Biochemist: The target is an RNA polymerase sigma factor 70 region 4 type 2 domain-containing protein from Betaproteobacteria, possibly just one domain of it: MHQKQFLAALEACLAALPANTARAFLLREHLGMETGEICKDLGITPTHCWVLLYRARMALRLCLETNWFRK

The starting binder is a nanobody: QVQLVESGGGLVQPGGSLRLSCAASRSINVLYSVGWYRQAPGKERESVASHNFFGRTNYADSVKGRFTISRDNAKNTVYLQMNSLKPEDTAVYYCTTRGIFTGERSWGQGTQVTVSS

Predicted complex (target, then binder):
Amino acid sequence: MHQKQFLAALEACLAALPANTARAFLLREHLGMETGEICKDLGITPTHCWVLLYRARMALRLCLETNWFRK
Amino acid sequence: QVQLVESGGGLVQPGGSLRLSCAASRSINVLYSVGWYRQAPGKERESVASHNFFGRTNYADSVKGRFTISRDNAKNTVYLQMNSLKPEDTAVYYCTTRGIFTGERSWGQGTQVTVSS
Repeated sequence: MHQKQFLAALEACLAALPANTARAFLLREHLGMETGEICKDLGITPTHCWVLLYRARMALRLCLETNWFRK
Repeated sequence: QVQLVESGGGLVQPGGSLRLSCAASRSINVLYSVGWYRQAPGKERESVASHNFFGRTNYADSVKGRFTISRDNAKNTVYLQMNSLKPEDTAVYYCTTRGIFTGERSWGQGTQVTVSS
């Protein structure tokens, strides 16, 4: 599995998300921030942070299954 | 669901080196971020090193320049190269993975690293 090709697909899929959804995912998974740090940065509650991360993961699953894993 | 088994811990003198290994029970390809945490007696578990979905590595300030995380996806193995070890690095070291789709973290059982003269 090619890391550079996967990264390109991941970034394309992230670009299709609502801005706050993509930002929460990037803060968590790219920058390694914990929930409290993300909440402070975005001005949101922990519950809202979990919703954004859940939405990001579900949308990425669909997008990557369609655009990366299709054969 | 991912089972993780650490190895390579032990007793080492200050200034020494160790290489920790973490074998995963299934593929830990690009869909998984990987990392190492440690827990010293009386302290909370802390992040030491990580390799995220974007190929970026992050390190705790206390280990920068001394520790290197790497992964061999063909062998389903994550490594932590620890150089210039100090007594304050004494801890149980845990391997961890997080799946991109679930966000759920899996942990290994831990391996003891003791840095003492």

Where do they meet?

Structural biologist: On a mostly helical surface, where hydrophobic target residues such as F6, L10 and F25 accompany the charged R28, E29 and R57. The nanobody contributes V30 and L31 from CDR1, N52, F53 and F54 from CDR2, and R98, L-shaped chains aside, I100 and F101 from CDR3. Numbering is sequential along each chain, without an antibody scheme. All structures and binding effects here are computed, and none has been tested experimentally.

Biochemist: What happens with F to E at position 54 and I to L at position 100?

Structural biologist: The pair is predicted to diminish binding sharply. The binder's F54 nestles among target L7, L10, L14, F25, L26, E29 and H30, while its I100 meets target L10 and F25. The variant has no reliable placement. Burying a carboxylate among leucines is probably costly, though the two effects aren't separated.

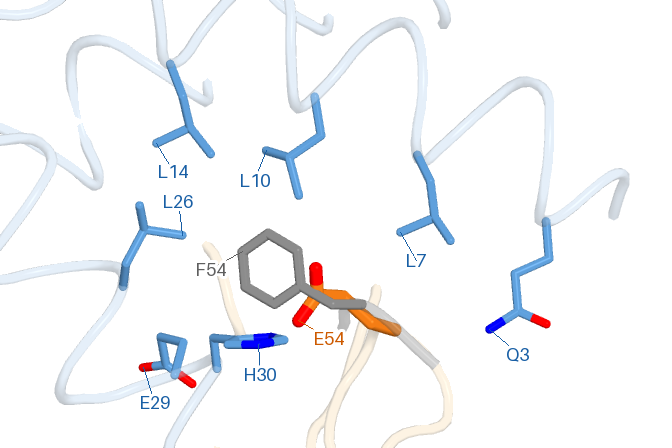
F to E at position 54, with the old side chain gray, the new one orange, and target residues including L10, L14 and L26 blue. The close-ups each come from a single predicted structure, whose polar contacts are dashed; the text follows the consensus of the predictions, so the two can differ.

Biochemist: And F to N at position 53 with R to P at position 98?

Structural biologist: Predicted binding falls steeply. Originally, the binder's F53 rests on target E29 and hydrogen-bonds through its backbone to target Q3, while R98 forms a salt bridge with that same E29. No convincing complex emerges afterward. Proline removes the charge and may distort CDR3, but the smaller, polar asparagine could also contribute.

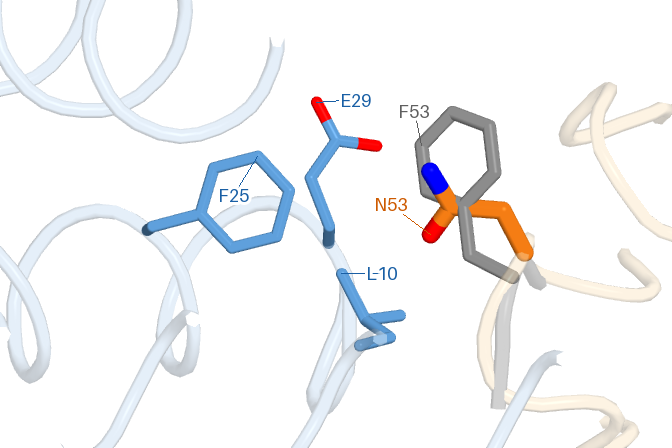
F to N at position 53, overlaid on the earlier pose beside target L10, F25 and E29.

Biochemist: What about N to Q at position 29 with F to G at position 54?

Structural biologist: This is predicted to diminish binding greatly, and the binder's position becomes uncertain. Its N29 only grazes target M1, so I suspect the glycine, which leaves no side chain to fill the hydrophobic pocket.

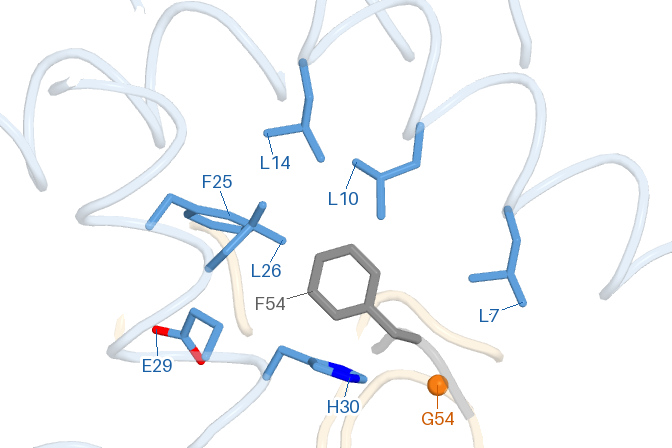
F to G at position 54 among target L7, L10, L14, F25 and L26.

Biochemist: And F to Y at position 54 alone?

Structural biologist: A large loss of binding is predicted, with no dependable docking. Tyrosine adds only a hydroxyl, which suggests that the leucine-lined pocket lacks either room or a hydrogen-bond partner for it. The starting design remains the current lead.

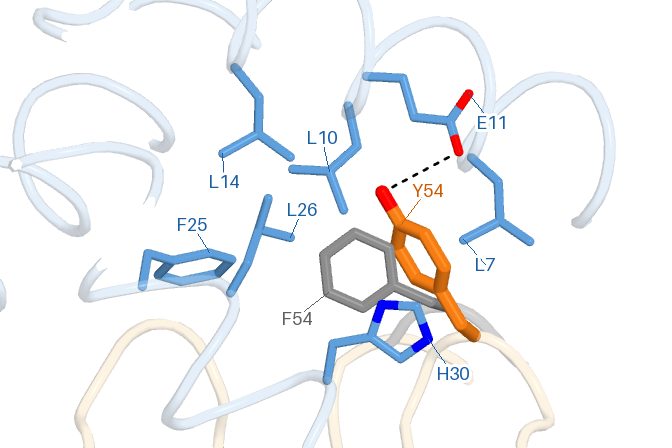
F to Y at position 54 near target L10, E11, L14 and L26.

Biochemist: What comes of F to L at position 53 with G to N at position 55?

Structural biologist: Together they are predicted to boost binding, and this variant becomes the current lead. The binder's L53 keeps contact with target E29, adds L10 and F25, and trades the backbone hydrogen bond to Q3 for one to E29's backbone. Its N55, like the glycine, just brushes target Q3. Leucine may fit the hydrophobic surface more neatly, but either replacement could be responsible.

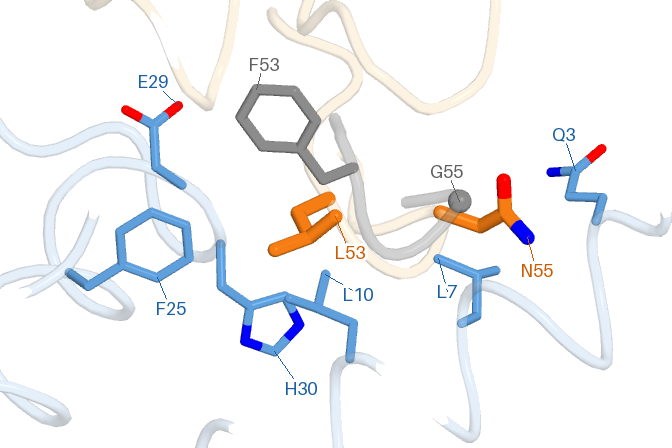
F to L at position 53 and G to N at position 55, with target Q3, L10, F25 and E29.

Biochemist: Suppose N55 stays, with L to F at position 53?

Structural biologist: Predicted binding is essentially unchanged, so the current lead keeps L53. The restored ring contacts only target E29. Elsewhere, the binder's R98 gains packing against E29, and its I100 gains target L10 but loses a backbone hydrogen bond to target R57. Either residue seems acceptable, hinting that N55 contributes to the earlier gain.

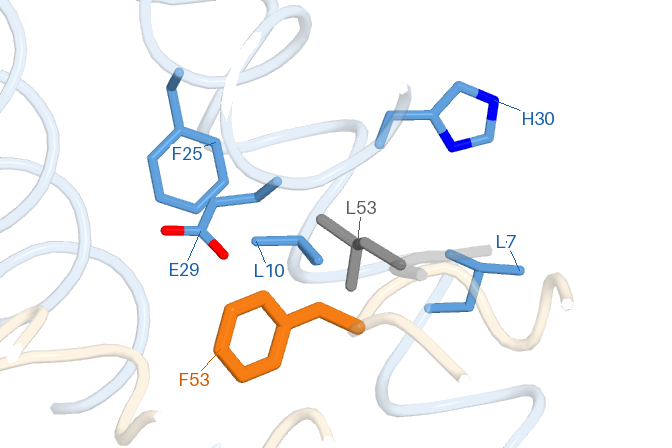
L to F at position 53 beside target L10, F25 and E29.

Biochemist: How does R to K at position 56 fare?

Structural biologist: It is predicted to boost binding, and K56 joins the current lead. Arginine lies against target H30, whereas lysine keeps the positive charge but hardly reaches it. The contacts don't explain the gain.

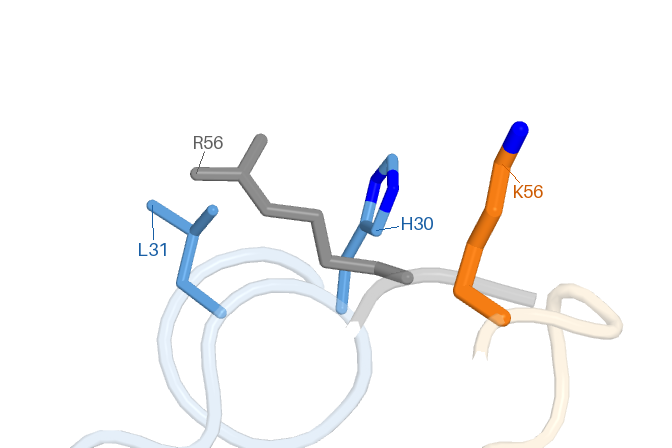
R to K at position 56 near target H30 and L31.

Biochemist: And N to L at position 55?

Structural biologist: That replacement is predicted to diminish binding markedly. In the current lead, N55 sits against target Q3; leucine scarcely meets it, and the nanobody shifts. The binder's V30 and N52 gain packing with target L7 and H30, respectively, and its Y37 hydrogen-bonds to target E34, but F54 loses target F25 and E29. A polar amide may suit the neighboring glutamine better and help keep F54 seated.

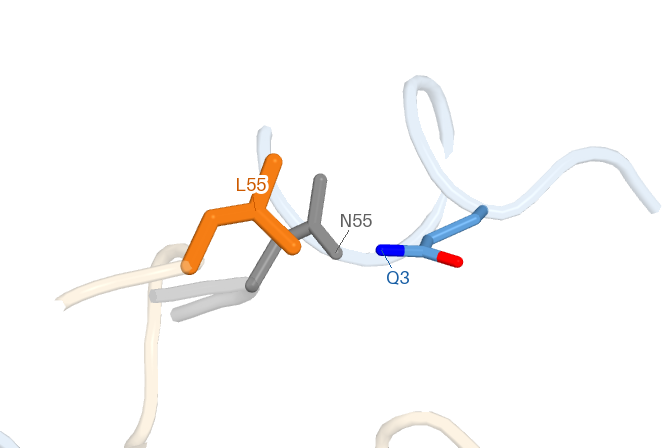
N to L at position 55 beside target Q3.

Biochemist: What about R to Y at position 98 with T to Y at position 102?

Structural biologist: Much weaker binding is expected, with no trustworthy arrangement of the complex. The binder's R98 lies near the like-charged target R28 and R57, yet pairs with target E29, a salt bridge tyrosine cannot make. Its T102 only skims target R57. Lost charge pairing, added bulk or both could be responsible.

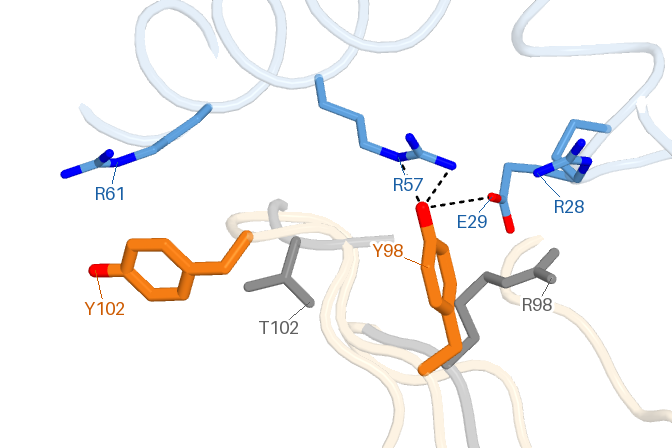
R to Y at position 98 and T to Y at position 102, with target R28, E29, R57 and R61.

Biochemist: And V to D at position 30 with F to G at position 54?

Structural biologist: They are predicted to diminish binding severely, leaving no clear binding mode. The binder's V30 normally leans on target Q3 and F6. Aspartate would put charge beside that aromatic ring, while glycine again would empty the pocket.

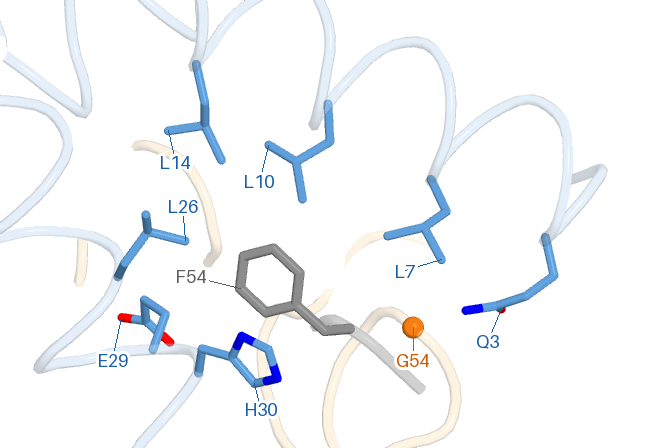
F to G at position 54, superimposed on the earlier pose with target L7, L10, L14 and L26.

Biochemist: What does N to E at position 29 do?

Structural biologist: It is predicted to diminish binding, so asparagine stays. That residue has no consistent target contact in the current lead, and glutamate makes only a glancing one with target H2. Such sparse contacts leave the loss unexplained.

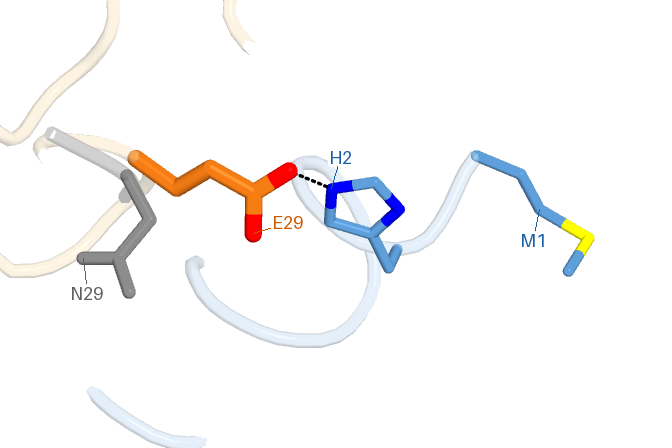
N to E at position 29 near target M1 and H2.

Biochemist: How about I to L at position 100 with R to E at position 105?

Structural biologist: This pair is predicted to boost binding, and both enter the current lead. The binder's L100 retains packing with target F25 and the backbone hydrogen bond to target R57, and also reaches target F6. Position 105 makes no lasting contact either way. Leucine's different branching may improve the fit, while the charge reversal could act at a distance; neither is isolated.

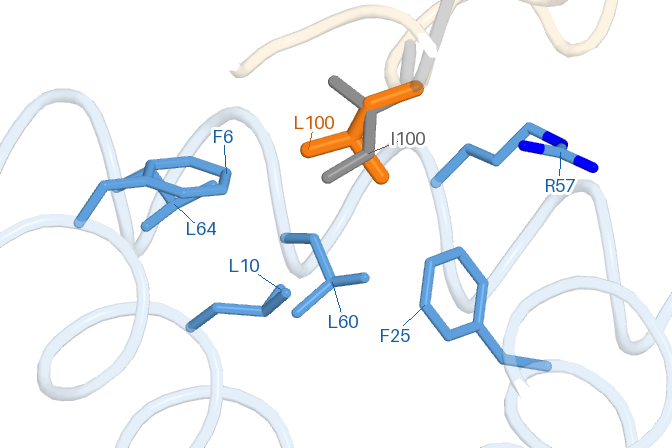
I to L at position 100 among target F6, L10, F25 and R57.

Biochemist: And V to K at position 30 with F to Y at position 54?

Structural biologist: Computed binding drops heavily, and the variant cannot be placed with confidence. The binder's V30 now contacts target M1, Q3, F6 and W68, a largely nonpolar patch that probably disfavors lysine. However, tyrosine at 54 is damaging by itself in the starting design, so lysine's share is unknown.

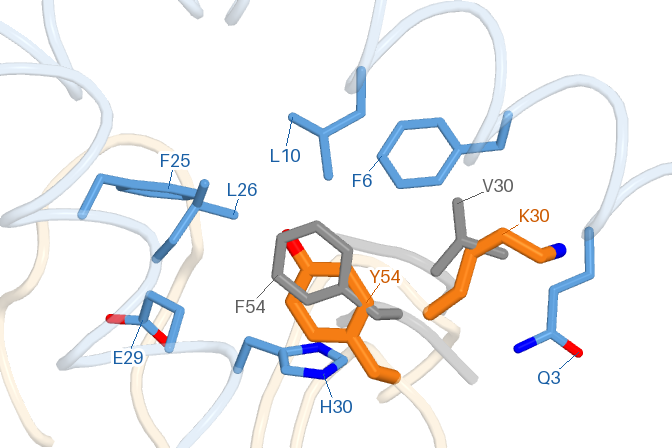
F to Y at position 54 and V to K at position 30, with target Q3, F6, L10 and F25.

Biochemist: What about F to L at position 54?

Structural biologist: Leucine is predicted to diminish binding strongly, with no credible docked structure. The current lead's ring touches target L10, L14, F25, L26, E29 and H30. Hydrophobicity alone seems insufficient; the pocket apparently favors phenylalanine's size and flat shape.

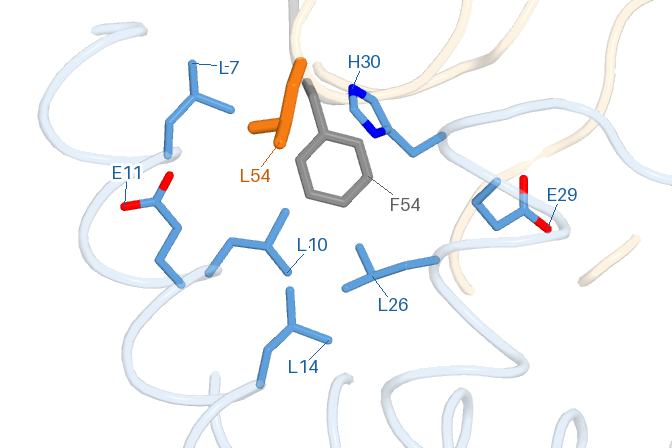
F to L at position 54 near target L10, L14, L26 and H30.

Biochemist: And F to S at position 54 with T to M at position 102?

Structural biologist: The prediction is far weaker binding, with the orientation unresolved. The binder's T102 has only marginal contact with target R57, so the likelier cause is small, polar serine replacing the pocket-filling ring, though methionine may contribute.

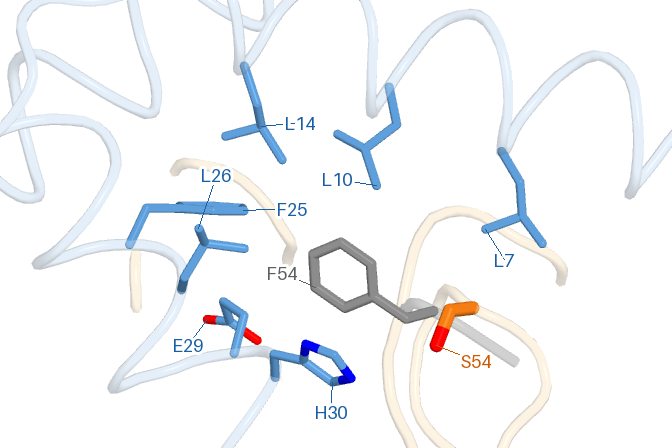
F to S at position 54, placed on the earlier pose among target L10, L14, F25 and L26.

Biochemist: What happens with L to V at position 31?

Structural biologist: It is predicted to diminish binding substantially. The binder's L31 presses against target F6 and F69, whereas valine holds no stable contact and the nanobody moves. The shorter side chain probably cannot reach those rings.

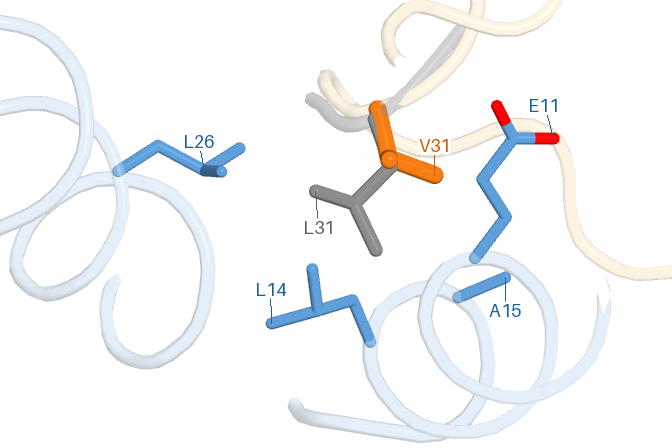
L to V at position 31, with the old binder overlaid on the new pose and target E11, L14, A15 and L26 shown.

Biochemist: Which design is best overall?

Structural biologist: The one carrying L53, N55, K56, L100 and E105, which has a confidently modeled interface and is predicted to bind far better than the start: QVQLVESGGGLVQPGGSLRLSCAASRSINVLYSVGWYRQAPGKERESVASHNLFNKTNYADSVKGRFTISRDNAKNTVYLQMNSLKPEDTAVYYCTTRGLFTGEESWGQGTQVTVSS

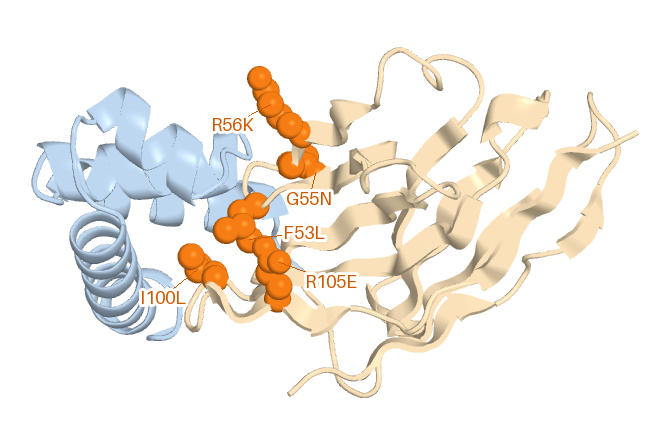
The whole final complex, with the target pale blue, the binder pale orange and side chains that differ from the start as orange spheres.

Biochemist: So what does this target want from a binder?

Structural biologist: Above all, the predictions favor phenylalanine at binder position 54, against target L10, L14, F25 and L26. Around it they favor hydrophobic binder residues: L31 against target F6 and F69 and, with less direct evidence, V30 and L100 against F6. The binder's F101, never varied, covers target R61, L64 and F69. Position 53 accepts leucine or phenylalanine, and 56 prefers lysine to arginine.

The favored polar contacts are binder N55 against target Q3, binder N52 hydrogen-bonded to target H30's backbone, and binder R98 paired with target E29, although N52 is never varied and R98 never alone. The predictions argue against replacing F54, even with tyrosine or leucine, shortening L31, or putting leucine at 55 or glutamate at 29. More tentatively, they discourage adding a charge at 30 or removing the one at 98.